# An antibody Fv against an archaeal thioredoxin family protein

A lone arginine sits on a strand at one side of this site, offering a positive charge beside a largely hydrophobic helix and several loops. The target is a thioredoxin family protein from Archaea, and the binder is an antibody Fv.

Target sequence: MTKPKVTVFTMPQCPKCPAAKELVKQVGESLDIDIEEVDIKEDMVKGLQFGVASTPSVAVNEKLISRGEVPDREELIAQIKRAIG

Starting Fv: VH: DVQLQESGPSLVKPSQTLSLTCSVTGDSILVAALSWIRKFPGNRLEYMGYVDKDGDTLYNPSLKSRISITRDTSKNQYYLDLNSVTTEDTATYYCANAFLLYWGQGTLVTVSA VL: DIVLTQSPATLSVTPGNSVSLSCRASQSVYEALHWYQQKSHESPRLLIKFASELLSGIPSRFSGSGSGTDFTLSINSVETEDFGMYFCQQIMDQPRTFGGGTKLEIK

Predicted complex (target, then binder):
Amino acid sequence: MTKPKVTVFTMPQCPKCPAAKELVKQVGESLDIDIEEVDIKEDMVKGLQFGVASTPSVAVNEKLISRGEVPDREELIAQIKRAIG
Amino acid sequence: DVQLQESGPSLVKPSQTLSLTCSVTGDSILVAALSWIRKFPGNRLEYMGYVDKDGDTLYNPSLKSRISITRDTSKNQYYLDLNSVTTEDTATYYCANAFLLYWGQGTLVTVSA
Amino acid sequence: DIVLTQSPATLSVTPGNSVSLSCRASQSVYEALHWYQQKSHESPRLLIKFASELLSGIPSRFSGSGSGTDFTLSINSVETEDFGMYFCQQIMDQPRTFGGGTKLEIK
Repeated sequence: MTKPKVTVFTMPQCPKCPAAKELVKQVGESLDIDIEEVDIKEDMVKGLQFGVASTPSVAVNEKLISRGEVPDREELIAQIKRAIG
Repeated sequence: DVQLQESGPSLVKPSQTLSLTCSVTGDSILVAALSWIRKFPGNRLEYMGYVDKDGDTLYNPSLKSRISITRDTSKNQYYLDLNSVTTEDTATYYCANAFLLYWGQGTLVTVSA
Repeated sequence: DIVLTQSPATLSVTPGNSVSLSCRASQSVYEALHWYQQKSHESPRLLIKFASELLSGIPSRFSGSGSGTDFTLSINSVETEDFGMYFCQQIMDQPRTFGGGTKLEIK
């Protein structure tokens, strides 16, 4: 019964990153999640540990679900629900 | 310390499949996804794609019908298969982590009849 | 694909002199541009990340500047160990792409 963590990996001035952050925020208004934003310019090591190669990238717990793009809303919700169990 | 090492044949005939292995030793926590890059004669670099720790891939669209990148979690090994090669696939092939901070030494593959 | 154009293709320099290498992107990559060095018979080495951030262990004579579409790698007082190829790479869009390289050689 642990609360899923959704991590958004960004970098400065990333054009698609605001949309990815907004989507995760909106989903978090209806699903009980912890949200973290990681700037890979500031914390490259955490990006390496998740295998992040581009931004935006979104992970549910430790699984990347989108890479270099804003995730599909329905897929993000499905992945969060799978993590809840 | 993490080390990456490419291995495989140095000569491949046209129309065959080029198959390479990348072995990861040492502190593998910093290699959560493994990339393949190649350097052509004339020094042009091309990012080929990667596979992550869950087996999901991202390929360069220029290669999408010919490339396969896979992994064996039990061996800490990663594989590149490039189908239907031509002499234009002659290059030095490198494996590297996702951010290209740690690189293997590279292996030259010549495609020739 | 974002095209990175490096110039000059070859730069001949006497050790002790300073040089600047150019990388220009076909569209804005903001600051998501990295610089690599590759010496003869070696793998590429990341020198500078995000246009201007020097990696640990890289000599301070290396510096990077620029944002958007125009980027510069500068080497103050080139040393003999600096000769080789220099590549820029963008990570803003997929596929990630490299510039064509600048060969830095002894004059």

All structures and binding outcomes here are computational estimates, with no measurement behind them. Binder residues carry HC or LC for the heavy or light chain, and unprefixed residues belong to the target. Numbering runs sequentially along each chain and follows no antibody scheme.

At the start, HC CDR-H2 surrounds that arginine, R67, while CDR-H3 rests on the helix bearing M44 and L48. The LC covers the loop from M11 to P15 and reaches K41. Each step is compared with the reference, the best design up to that point.

## The M11 loop and the central helix

Step 1 makes the replacement LC M92F, which is predicted to be damaging. The CDR-L3 methionine lies against M11, C14 and P15, but the phenylalanine variant cannot be placed with confidence. A rigid ring may suit this loop less well than a flexible chain, though there are no reliable contacts to show it.

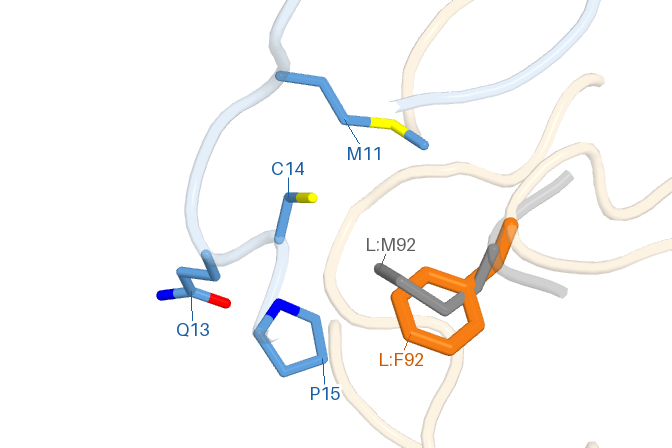
LC M92F is shown with M11, Q13, C14 and P15, with the old side chain gray, the new one orange and target residues blue. Here and below, any dashes link polar atoms that lie close in one sampled model; a bond that most other predictions lack is treated as absent in the text.

Step 2 introduces HC A33L, and predicted affinity increases greatly. In CDR-H1, alanine touches only G51, whereas leucine reaches A53 too. These small target residues probably leave room for a larger nonpolar group. The surroundings also shift: HC K53 meets F50 and HC D54 forms a salt bridge with R67, while a few packing contacts lapse and LC E53 comes close to the like-charged E42. This design becomes the reference.

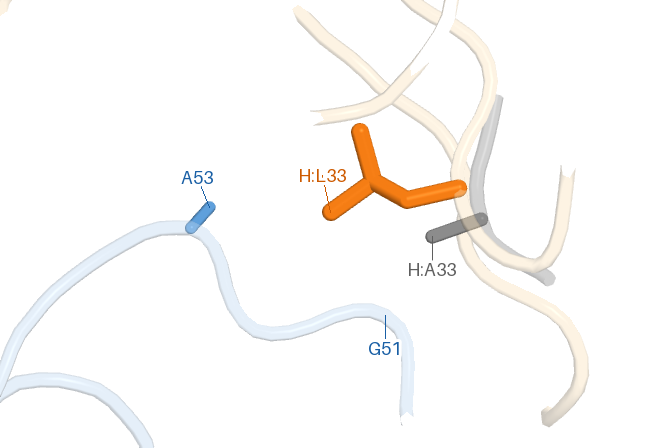
HC A33L is shown with G51 and A53.

In step 3, HC F99L is predicted to weaken binding severely. The CDR-H3 phenylalanine spans I40, M44, G47 and L48, and leucine retains only M44 and L48. Since G47 has no side chain, it likely leaves a shallow hollow on the helix that a flat ring covers well. The contacts newly made by HC L33, K53 and D54 disappear too.

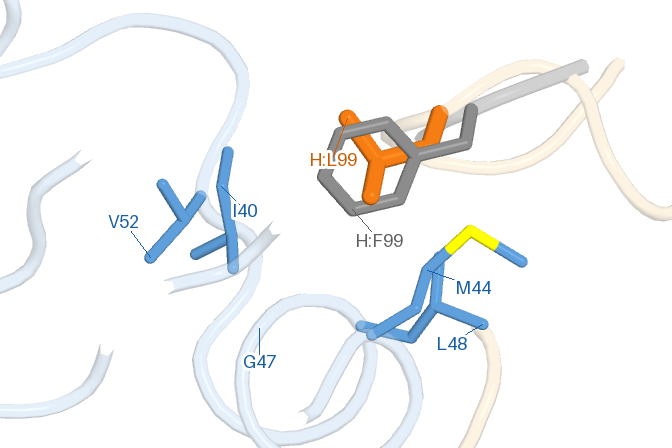
HC F99L is shown with I40, M44, G47, L48 and V52.

## CDR-H2 around R67

Step 4 reverses a charge with HC D56K, a replacement predicted to be advantageous. Aspartate both lies against R67 and forms a salt bridge with it, while lysine keeps only the packing. The contacts alone do not explain the gain. With HC D52 and D54 already pairing with the arginine, a third carboxylate may be surplus and crowd the loop with negative charge. The lysine joins HC L33 in the reference.

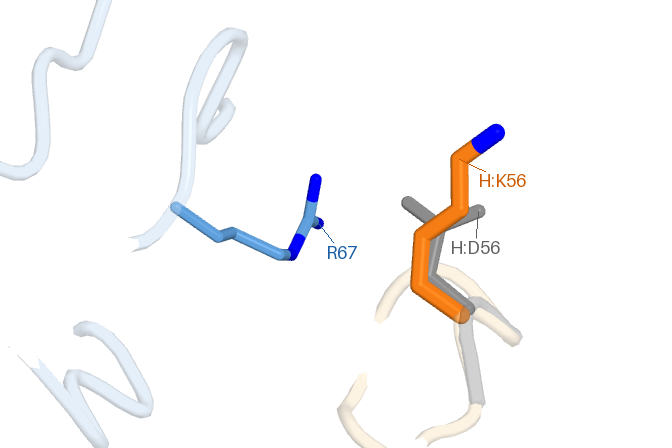
HC D56K is shown with R67.

With HC D52M in step 5, the Fv is far less likely to bind, by the model. Methionine makes contact with G51, L64 and R67 but gives up the aspartate's salt bridge. HC D54 loses its bridge as well, and HC K53 loses both F50 and its hydrogen bond to the E62 backbone. A new hydrogen bond from HC Y50 to R67 does not compensate. HC D52 appears to hold a wider polar network together.

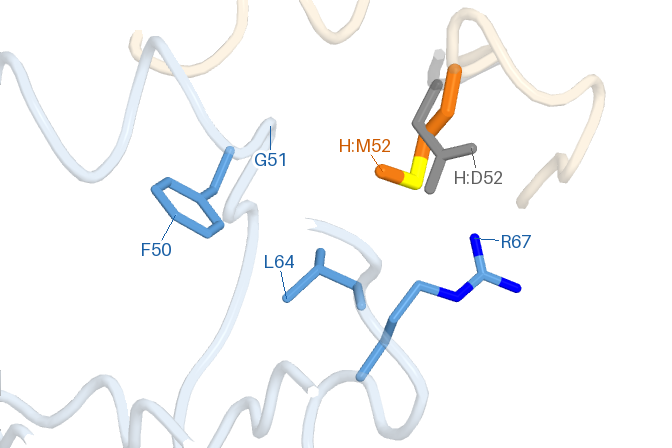
HC D52M is shown with F50, G51, L64 and R67.

## The end of the helix and the LC edge

Step 6, HC A98V, is predicted to be tolerated, with no clear change. The CDR-H3 alanine only grazes L48 and V52, while valine settles against both, plus G51 and A53. LC Q94 gains a hydrogen bond to S54, but HC L33 loses A53, so the valine may partly be taking over surface already covered. The reference keeps alanine.

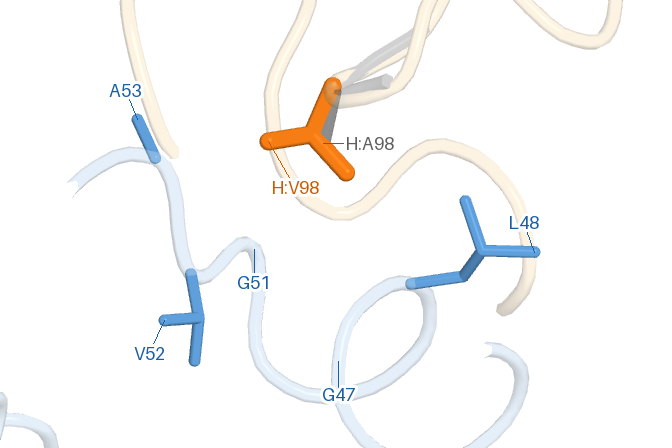
HC A98V is shown with G47, L48, G51, V52 and A53.

Step 7 brings HC I29S, which is superior by the score. In CDR-H1, isoleucine leans on Q49, whereas serine only brushes L48 and Q49. Less contact is no obvious reason for improvement. Perhaps a small polar residue is more comfortable beside the glutamine, or lets the loop settle. The serine is carried forward.

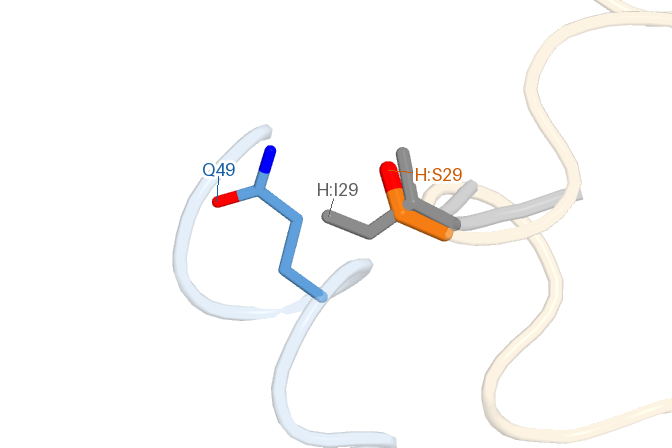
HC I29S is shown with Q49.

Step 8 tries LC M92H and leaves predicted affinity about the same. Methionine, which in this reference contacts only M11, gives way to a histidine resting on P15, and HC F99 picks up V52. This looks like an even trade along the loop, and it shows that a ring as such is not excluded here. Methionine stays.

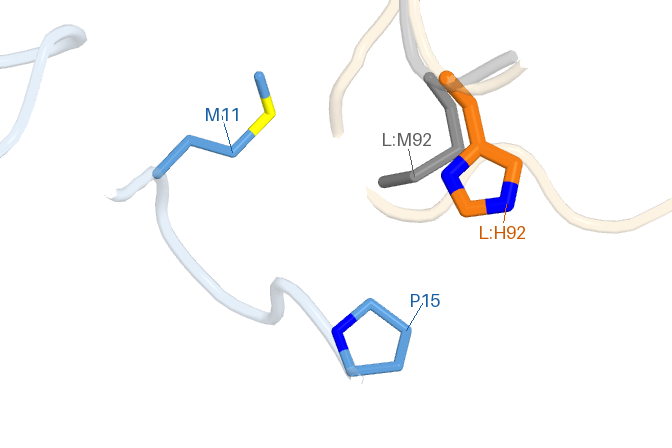
LC M92H is shown with M11 and P15.

## The R67 pairing and the M44–L48 patch

In step 9, HC D52E is inferior by the score. Glutamate preserves the salt bridge with R67 and adds some packing against it, yet HC K53 again lets go of F50 and the E62 backbone. New contacts from HC A32 to F50 and LC R96 to A53 do not make up the difference. Together with the methionine result, this suggests that length matters as well as charge, since both longer side chains cost the neighboring lysine its contacts.

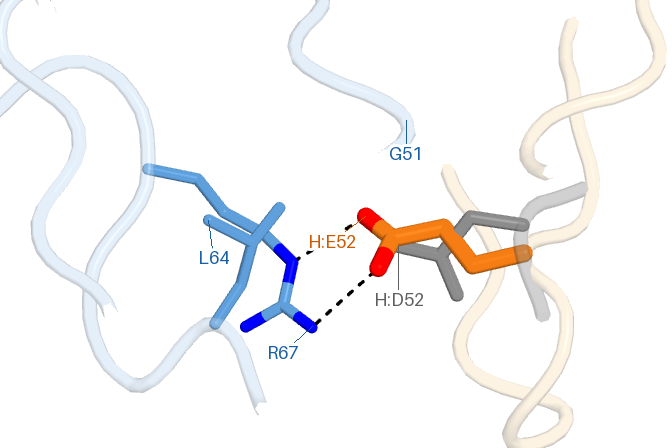
HC D52E is shown with G51, L64 and R67.

Step 10 makes HC F99V, and predicted affinity decreases sharply. Like leucine, valine holds M44 and L48 but misses I40 and G47. No other contacts change this time, which points more directly to the lost reach of the ring as the cause.

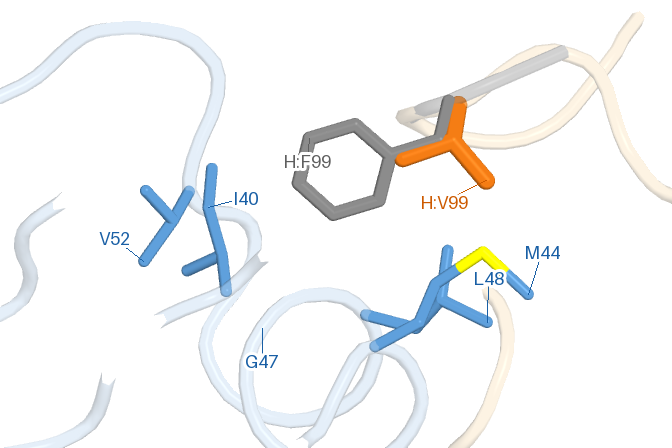
HC F99V is shown with I40, M44, G47, L48 and V52.

## The first CDR of each chain

LC A32Y, in step 11, is predicted to weaken binding. Alanine sits against M11, and tyrosine extends to P12 while hydrogen bonding to the backbone of P12 and C14. Meanwhile LC M92 loses M11 and HC F99 loses G47. The bulky ring probably wins its own contacts by disturbing the fit of its neighbors.

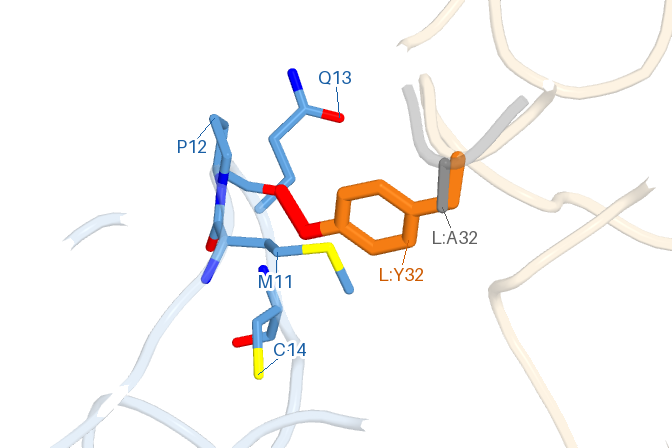
LC A32Y is shown with M11, P12, Q13 and C14.

Step 12 introduces HC L30D, which makes the design less likely to bind, by the model. Leucine lies at the very edge of V45, L48 and Q49, and aspartate forms a hydrogen bond to Q49. The contacts offer no clear reason for the decline, although placing a charge beside a mostly nonpolar helix face may cost more than that bond returns.

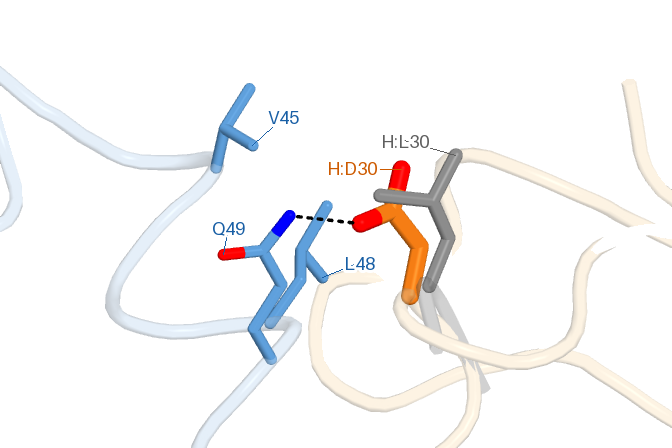
HC L30D is shown with V45, L48 and Q49.

## Packing around I40 and G51

In step 13, HC F99I is predicted to be highly damaging. Isoleucine repeats the pattern of leucine and valine, keeping M44 and L48 without I40 or G47. Small gains elsewhere, including the separation of LC E53 from E42, do not rescue it. Hydrophobicity alone seems insufficient without the breadth of the ring.

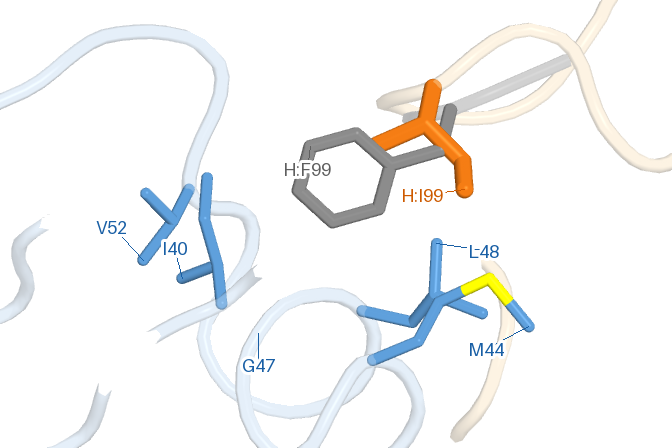
HC F99I is shown with I40, M44, G47, L48 and V52.

Step 14 restores the original residue with HC L33A, and predicted affinity decreases. Alanine keeps G51 but no longer reaches A53, and a new contact between HC F99 and V52 does not offset this. The reversal supports the view that leucine usefully fills this space, even after the other replacements.

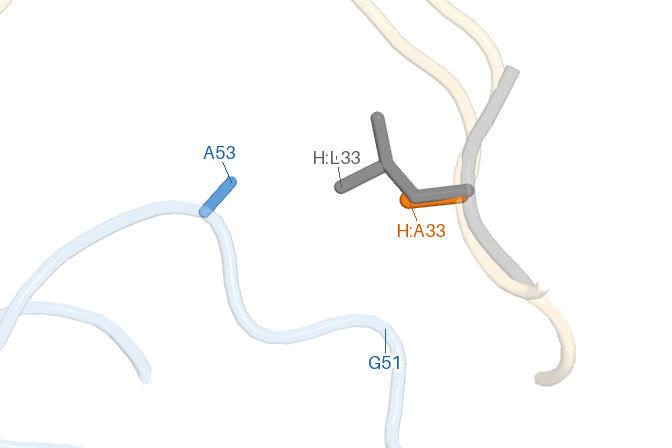
HC L33A is shown with G51 and A53.

Step 15 adds a hydroxyl through LC F50Y, which is inferior by the score. The CDR-L2 phenylalanine contacts M11, I40 and K41, while tyrosine keeps only I40 and K41. The hydroxyl gains no hydrogen bond to the target and may nudge the ring away from the methionine.

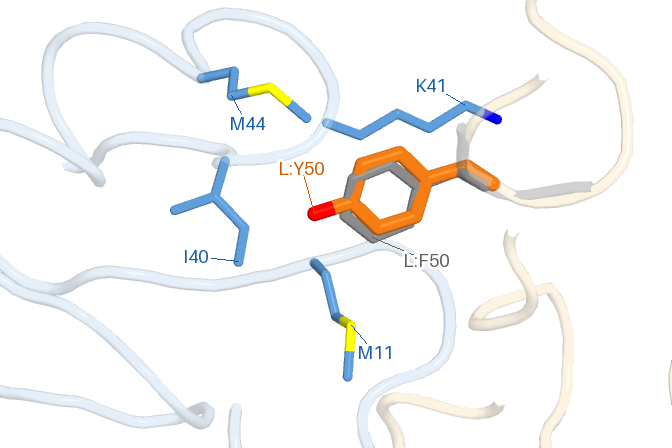
LC F50Y is shown with M11, I40, K41 and M44.

## What this surface asks of a binder

The best design is the reference from step 7, carrying HC I29S, A33L and D56K with an unchanged LC. It is far superior to the start by the score, and its predicted interface is moderately confident.

Final Fv: VH: DVQLQESGPSLVKPSQTLSLTCSVTGDSSLVALLSWIRKFPGNRLEYMGYVDKDGKTLYNPSLKSRISITRDTSKNQYYLDLNSVTTEDTATYYCANAFLLYWGQGTLVTVSA VL: DIVLTQSPATLSVTPGNSVSLSCRASQSVYEALHWYQQKSHESPRLLIKFASELLSGIPSRFSGSGSGTDFTLSINSVETEDFGMYFCQQIMDQPRTFGGGTKLEIK

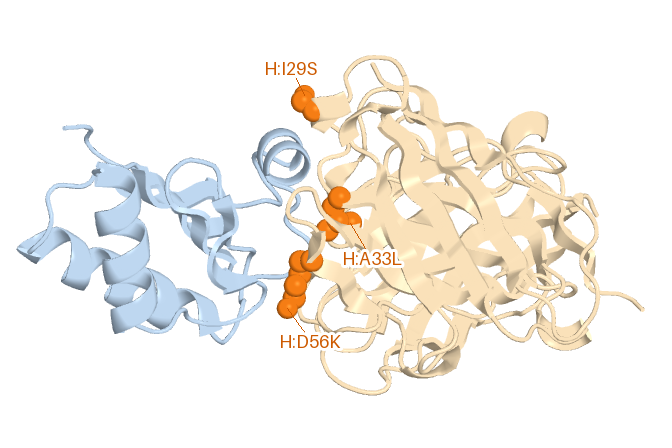
The final complex has the target in pale blue, the binder in pale orange and the side chains that differ from the start as orange spheres.

The predictions favor a broad aromatic ring at HC 99, covering I40, M44, G47 and L48, and a leucine-sized nonpolar side chain at HC 33 over G51 and A53. At R67 they favor a short aspartate at HC 52, with HC D54 sharing the arginine and HC K53 reaching F50 and the E62 backbone. Lysine is preferred to another acid at HC 56, and serine to isoleucine at HC 29. Around M11, they favor a small residue at LC 32, phenylalanine at LC 50, and methionine or histidine at LC 92.

The predictions argue against branched aliphatic side chains at HC 99, longer ones at HC 52, aspartate at HC 30, tyrosine at LC 32 or 50, and phenylalanine at LC 92. On this surface, an added contact or hydrogen bond is best judged together with what the neighboring residues lose.